User: A tryptophan stands out on a helix at the binding site of this target, an eRF1 domain-containing protein from Mesangiospermae.

Target: MKLVRRDLVPNGPGGVNIVPEEDDDMWHAYNLISAGDTVKAATVRKVIREMGSGERKSDRVRLKLEIKVEGTDYDKEGSVLRIRGKNVLENEHVKIGQFHTLVIEPHRPFLLKKV

Starting minibinder: SRKQAEAMYEIVDILSRRGRIGLDDIYRVLRKYGYSEREARAIVSYARDAASSGKGRLSPEDFGRLLKEIARKVPVDREIFQLFIFAYLVLKSQ

Structure prediction before any mutation:
């Protein structure tokens, strides 16, 4: 596991950037995250747009979501950590308070804030 | 919690300044930030005893195994356990 960014300083935002690398890293991350923490990670969402002709197109948009954690689920066999909560960072595709599940896989960074 | 975040700050600071962090450092941080003395002593004593039976040293691999045993056997506050996990991850990430 890598701790790439250290915002854990006096008067800092109180976050740590974590990159899981091994299966045990996923177990440790699962145990480290509590309800009420925030997690920020990149995700890909499908976005439907309507063309001027009336035709509909779907695009995949890469964006970062930050959620206030309500629960977690660790899939040991798949090495996947699912982190469920409500969005706390407004963007053009996701409203504040909208429920979302972040899927964390090995080698994918996420920012954890203990609050 | 805020106190847990501050304890995490100090764990990172100790490692940054001294290049290492040990069980006595973890105990001191737990006590400084108001965690239960009984629980802090219990988890640290358990970890120290396990290290002694494992050739008197606590490697990163032994620490990781110890965390799994602590999760099963040592009834401590979740924030205390998470601070132990965090210290291990900081140490391992060097």
């Amino acid at each position: 596991m890598k701790l790439v960014r250290r915002d854990l300083v006096p008067n800092g935002p109180g976050g740590v950037n974590i990159v899981p690398e091994e299966d045990d890293d996923m177990w440790h991350a699962y145990n480290l995250i509590s309800a009420g923490d925030t997690v920020k990670a990149a995700t890909v969402r499908k976005v439907i747009r309507e063309m001027g002709s009336g035709e509909r197109k779907s695009d995949r948009v890469r964006l970062k979501l930050e959620i206030k954690v309500e629960g977690t689920d660790y899939d040991k066999e798949g090495s996947v950590l699912r982190i469920r909560g409500k969005n706390v960072l407004e963007n053009e595709h996701v409203k504040i308070g909208q429920f979302h599940t972040l899927v964390i896989e090995p080698h994918r960074p996420f920012l954890l804030k203990k609050v | 919690s805020r106190k847990q975040a501050e304890a995490m700050y100090e764990i990172v600071d100790i490692l940054s300044r001294r290049g290492r962090i040990g069980l006595d450092d973890i105990y001191r941080v737990l006590r400084k930030y108001g965690y239960s003395e009984r629980e802090a002593r219990a988890i640290v004593s358990y970890a120290r005893d396990a290290a002694s039976s494992g050739k008197g040293r606590l490697s990163p691999e032994d620490f990781g195994r110890l965390l799994k045993e602590i999760a099963r056997k040592v009834p401590v506050d979740r924030e205390i356990f998470q601070l132990f996990i965090f210290a291990y991850l900081v140490l391992k990430s060097q």

How does the binder sit?

Advisor: Its fourth helix lies against that tryptophan, target W27, its fifth along target H28, N31 and L32, and its first beside the target's strands. Every structure here, and the effect of every change, is inferred from a computer model rather than measured.

User: What do Y9->Q, V12->W and F86->V do? Those binder residues touch target L8 and V9, R6, and V16, respectively.

Advisor: The mutant is predicted to bind about as well, so the starting design stays. W12 spreads over target L3, R5 and V16, but binder K68 loses its salt bridge to target D24. Gains and losses may cancel.

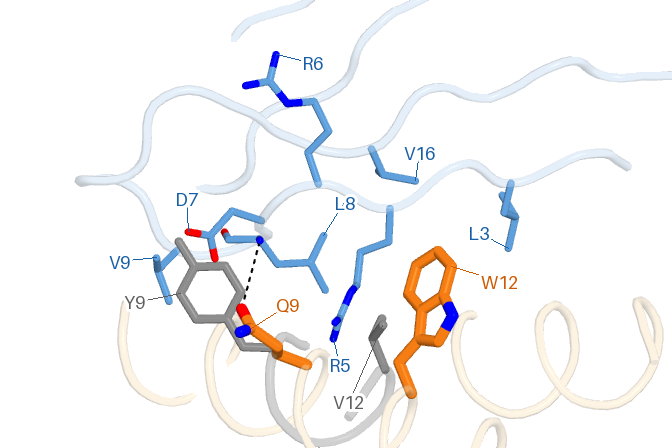
Y9->Q and V12->W near target L3, R5 and V16, with old side chains gray, new ones orange and target residues blue. Throughout, dashed lines are the polar contacts of just the one model drawn; the description keeps to bonds found in a majority of the models.

User: And R2->Y, A5->D, K68->H and Q82->M? R2 and A5 graze the target's tail, K68 contacts target D24 and W27, and Q82 hydrogen-bonds to target N31, L32, S34 and K114.

Advisor: They are predicted to destabilize the complex greatly, leaving no reliable pose. Methionine cannot reproduce glutamine's hydrogen bonds, which may contribute.

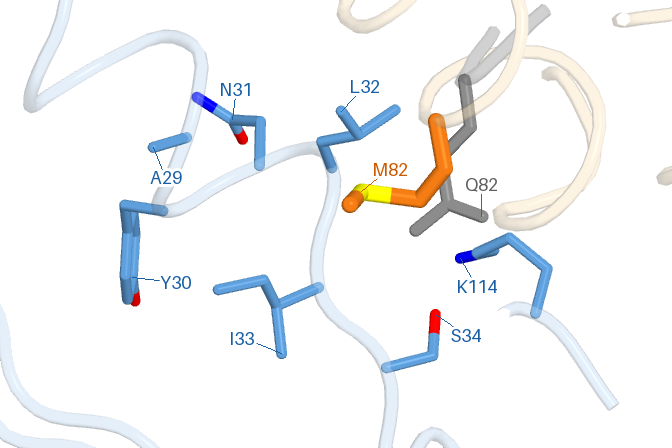
Q82->M, laid onto the earlier pose, near target N31, L32, S34 and K114.

User: What about M8->F, S16->R and I85->S? M8 touches target K114, S16 has no regular partner, and I85 rests on target H28, N31 and L32.

Advisor: The modelled interface deteriorates sharply. F8 adds target V16 and L32, but S85 offers just a hydrogen bond to target H28, and binder R78 loses its hydrogen bonds. Losing isoleucine's hydrophobic bulk is a plausible cause.

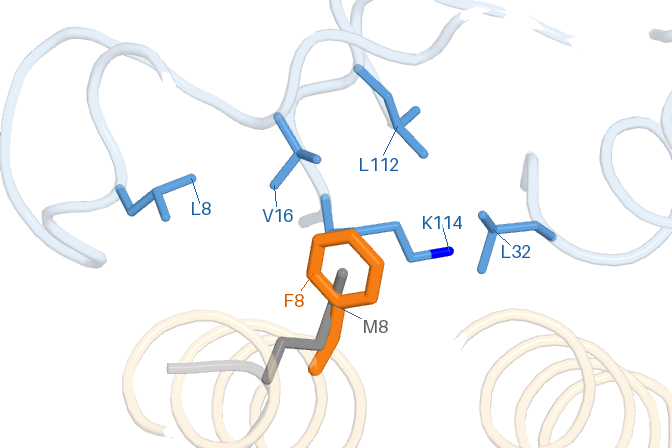
M8->F near target V16, L32 and K114.

User: Suppose I85->L comes with Q4->W and K68->I? Q4 only brushes target K114, while K68 pairs with target D24.

Advisor: This mutant is predicted to bind much worse. W4 lies against target K114 and L85 keeps isoleucine's partners, but I68 disengages. The lost salt bridge or leucine's different shape could matter.

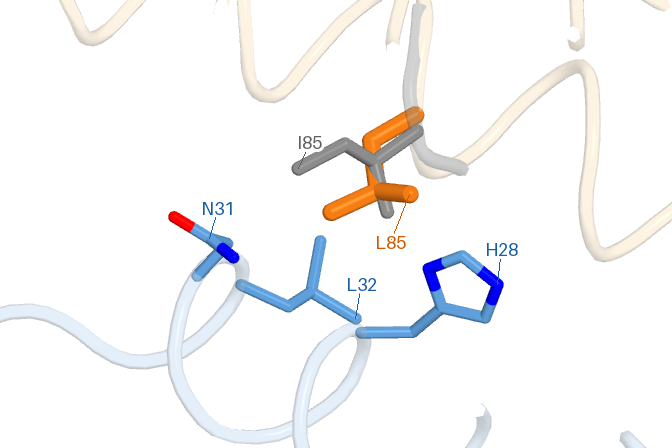
I85->L beside target H28, N31 and L32.

User: How about R2->K and Y9->F? R2 skims target V115, and Y9 leans on target L8 and V9.

Advisor: The modelled interface deteriorates. F9 covers target L8 and G14 to V16, while binder K68 lets go of target D24 and W27. These contacts offer no clear explanation.

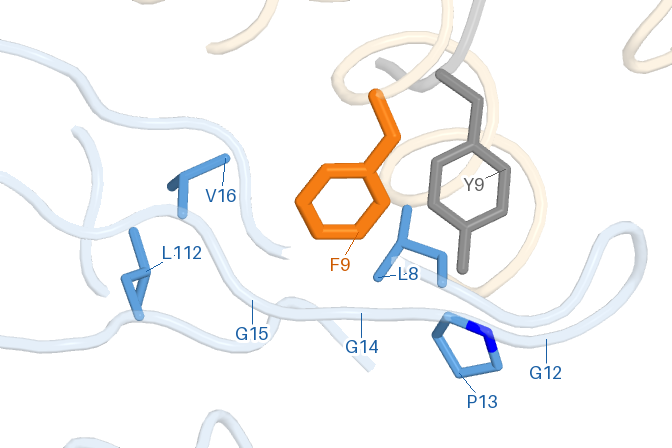
Y9->F near target L8, G14, G15 and V16.

User: What happens with M8->F, E10->D and S16->K? Only M8 has a steady partner, target K114.

Advisor: They are predicted to stabilize the complex, giving the best design so far. The pose shifts: F8 touches target L32 and K114, and binder Y9 gains target G15 and V16. The ring may seat the first helix better, though it is not tested alone. K68's salt bridge disappears here too, so it seems dispensable.

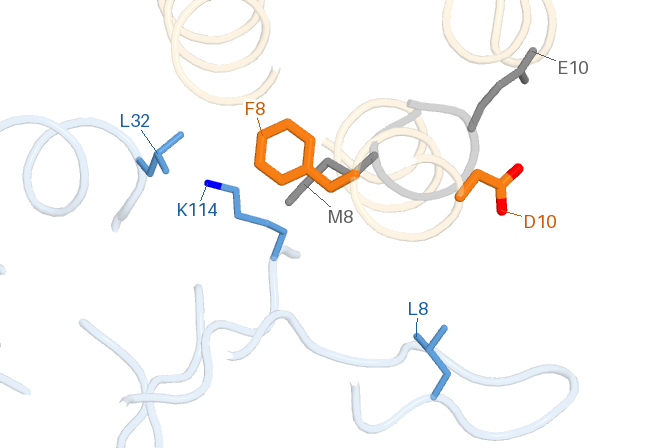
M8->F and E10->D, with target L8, L32 and K114.

User: From there, Y9->E and V12->I? Both touch target V16, and Y9 also hydrogen-bonds to the backbone of target G14 and K114.

Advisor: Predicted binding is far worse. The binder shifts, with E9 at target P10 and I12 hardly reaching target L8. Glutamate probably cannot replace the ring's packing in this pose.

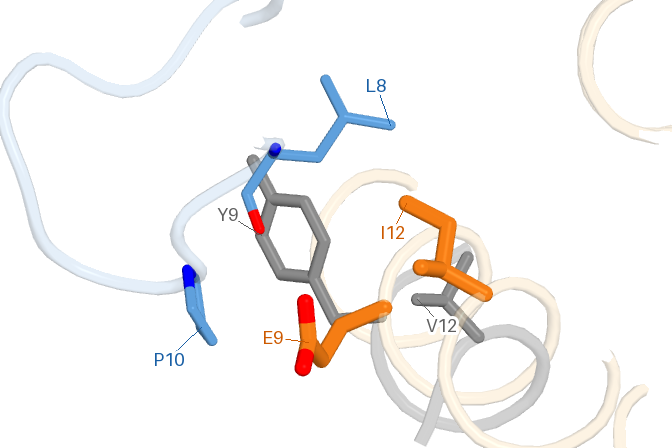
Y9->E and V12->I near target L8 and P10, with the old binder laid onto the new pose.

User: And V12->E, S59->R, I85->S and L89->T? V12 touches target V16, S59 grazes D24, I85 covers H28, N31 and L32, and L89 meets M1 and H28.

Advisor: A large destabilization is predicted. E12 puts a charge against target V16, S85 keeps only H28, and T89 only M1. Three hydrophobic side chains turn polar, likely weakening the packing.

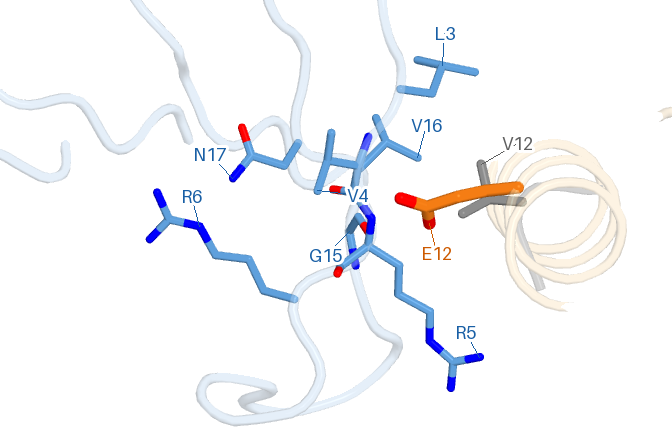
V12->E near target L3, R5 and V16.

User: What of Q4->F, V12->L and I26->V? Q4 brushes target K114, V12 contacts target V16, and I26 is off the interface.

Advisor: The modelled interface deteriorates badly. F4 rests on target K114 and L12 on R5, while binder Y9 loses target V16 and binder R57 its salt bridge to target E22. Trimming I26 might disturb the binder's own packing.

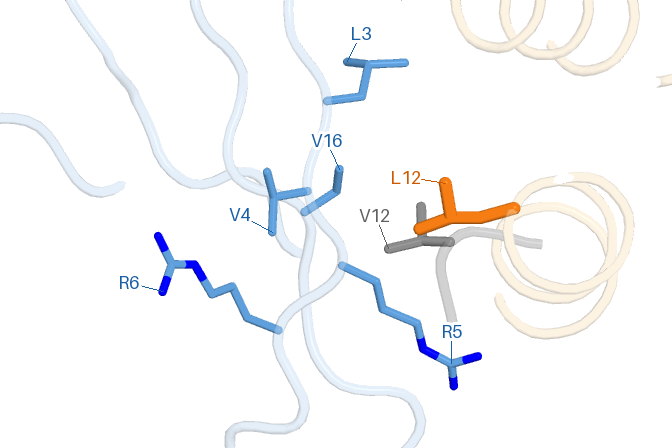
V12->L near target L3, R5 and V16.

User: Now V12->L with Y46->F, I80->V and F86->V? V12 touches target V16, F86 skims target V16 and L32, and the others lack steady partners.

Advisor: This mutant is predicted to bind better and becomes the best design so far. L12 spans target L3, R5 and V16, and binder L89 gains target L3. The smaller V86 may make room for leucine, although no mutant isolates that pairing.

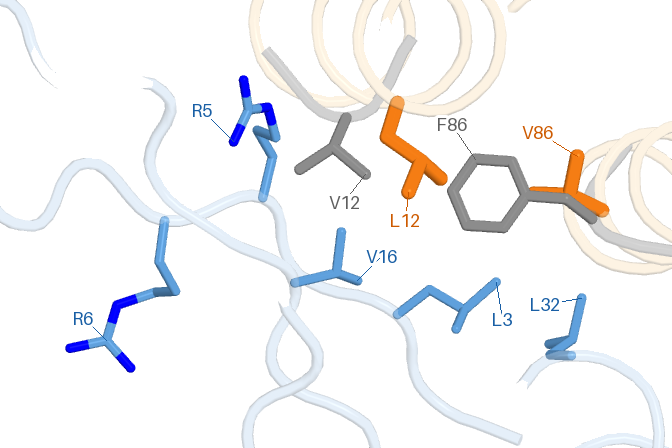
V12->L and F86->V near target L3, R5, V16 and L32.

User: What about Q4->W, A5->H, P60->Y and F81->Y? Q4 and A5 sit by target K114, P60 on target D24 and W27, and F81 on target N31.

Advisor: They are predicted to destabilize the complex severely. The pose moves, H5 hydrogen-bonds to target K114's backbone, and Y60 loses proline's partners. Tyrosine may be too large for that spot.

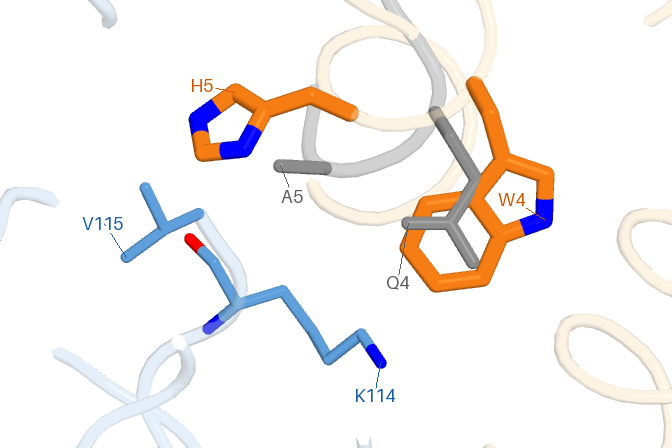
A5->H and Q4->W beside target K114 and V115.

User: And S1->L, Y9->P and I85->V? S1 makes a backbone hydrogen bond with target V115, Y9 touches target R5, G15, V16 and K114, and I85 the target helix.

Advisor: The modelled interface deteriorates drastically, and no dependable placement emerges. Proline removes the ring and probably disrupts the first helix, while valine offers less bulk at 85.

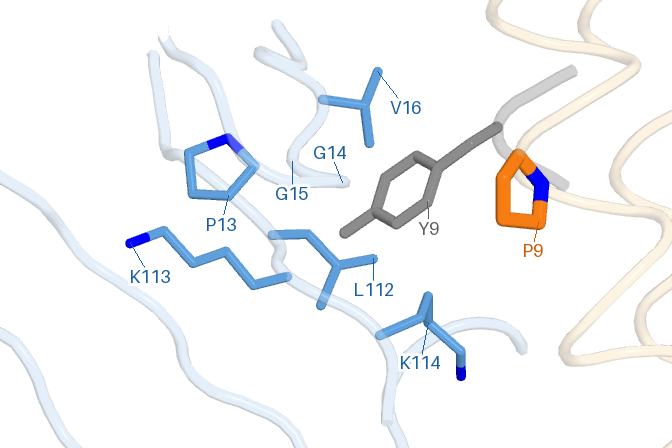
Y9->P near target G15, V16 and K114.

User: How do F8->E, Q82->R and K92->N fare? F8 lies on target V16 and K114, Q82 hydrogen-bonds around target N31, and K92 grazes target E22.

Advisor: Far worse binding is predicted, again without a trustworthy pose. Glutamate may suit the hydrophobic target V16 poorly, and arginine may be repelled by target K114.

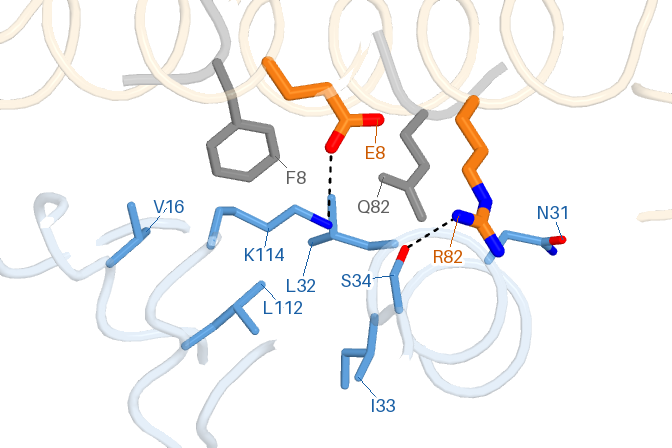
Q82->R and F8->E near target V16, N31, L32 and K114.

User: What about P60->S, F63->M and Y88->L? P60 contacts target D24 and W27, F63 target W27 and H28, and Y88 just reaches H28.

Advisor: The mutant is predicted to destabilize the complex. S60 and M63 still touch target W27, but L88 disengages and binder Y9 and L12 lose some partners. Rigid rings may hold the tryptophan better.

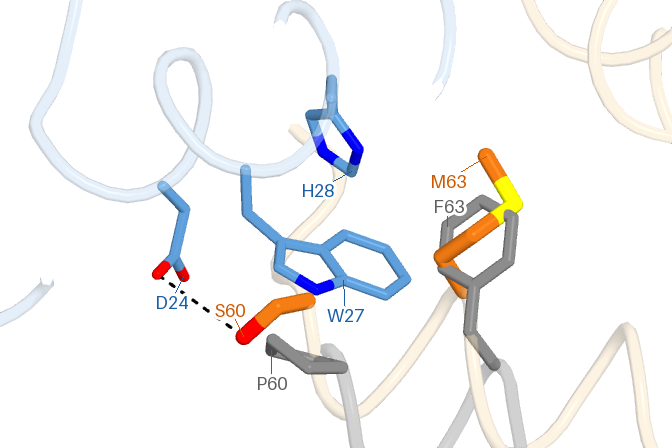
P60->S and F63->M near target D24, W27 and H28.

User: And K3->R with Q4->F? K3 has no regular partner, and Q4 brushes target K114.

Advisor: The modelled interface improves, so both join the best design so far. F4 lies along target K114, and binder Y9 regains its hydrogen bond to target G14's backbone. The ring plausibly covers lysine's hydrocarbon stem, but the earlier F4 mutant shows that context matters.

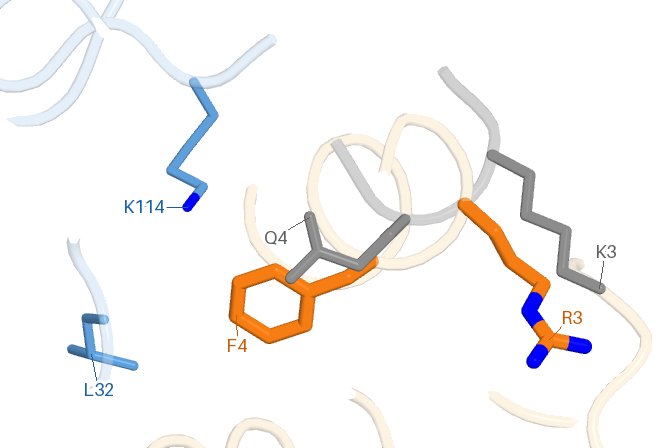
Q4->F and K3->R, with target L32 and K114.

User: What do F8->M, A42->E, A71->G and E79->K do? Only F8 has steady partners, target V16 and K114.

Advisor: This mutant is predicted to bind much worse. M8 keeps both partners, but binder A5 and Y9 lose target K114. The ring may have organized those contacts, and glycine could weaken the fourth helix.

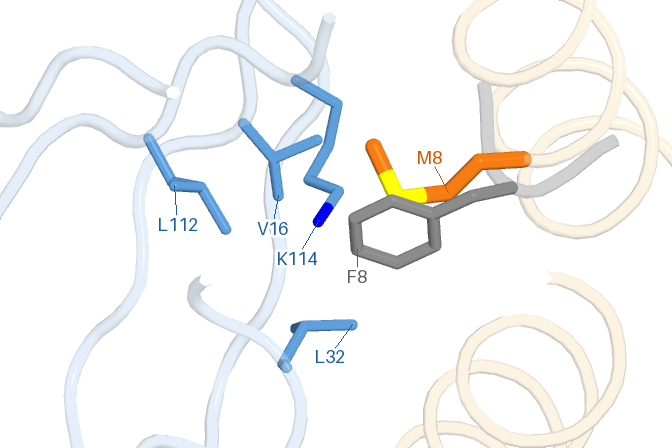
F8->M near target V16, L32 and K114.

User: Which design is best overall, and what does this target want?

Advisor: The best carries K3->R, Q4->F, M8->F, E10->D, V12->L, S16->K, Y46->F, I80->V and F86->V. It is predicted to bind far better than the start, with a confidently modelled interface.

Final design: SRRFAEAFYDILDILKRRGRIGLDDIYRVLRKYGYSEREARAIVSFARDAASSGKGRLSPEDFGRLLKEIARKVPVDREVFQLFIVAYLVLKSQ

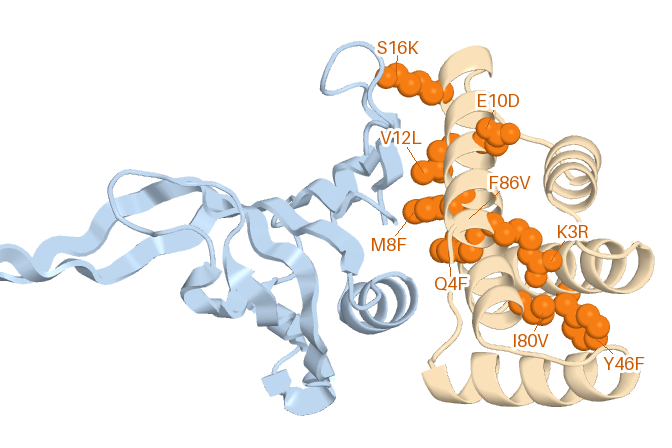
The final complex, with the target pale blue, the binder pale orange and changed side chains as orange spheres.

The predictions favor aromatic binder residues F4, F8 and Y9 around target K114 and V16, with L12 over target L3, R5 and V16 and a smaller valine at 86. Binder I85 and L89 supply hydrophobic packing at target H28, and P60, F63 and F81 surround target W27. Binder R78 and Q82 hydrogen-bond to the target's N31 to S34 stretch, while binder D13, R57 and E61 pair with target R5, E22 and K76.

The predictions disfavor acidic residues at binder positions 8, 9 and 12, proline in the first helix, and replacing P60, Q82 or I85. Because changes come in groups, each single-position preference remains an inference.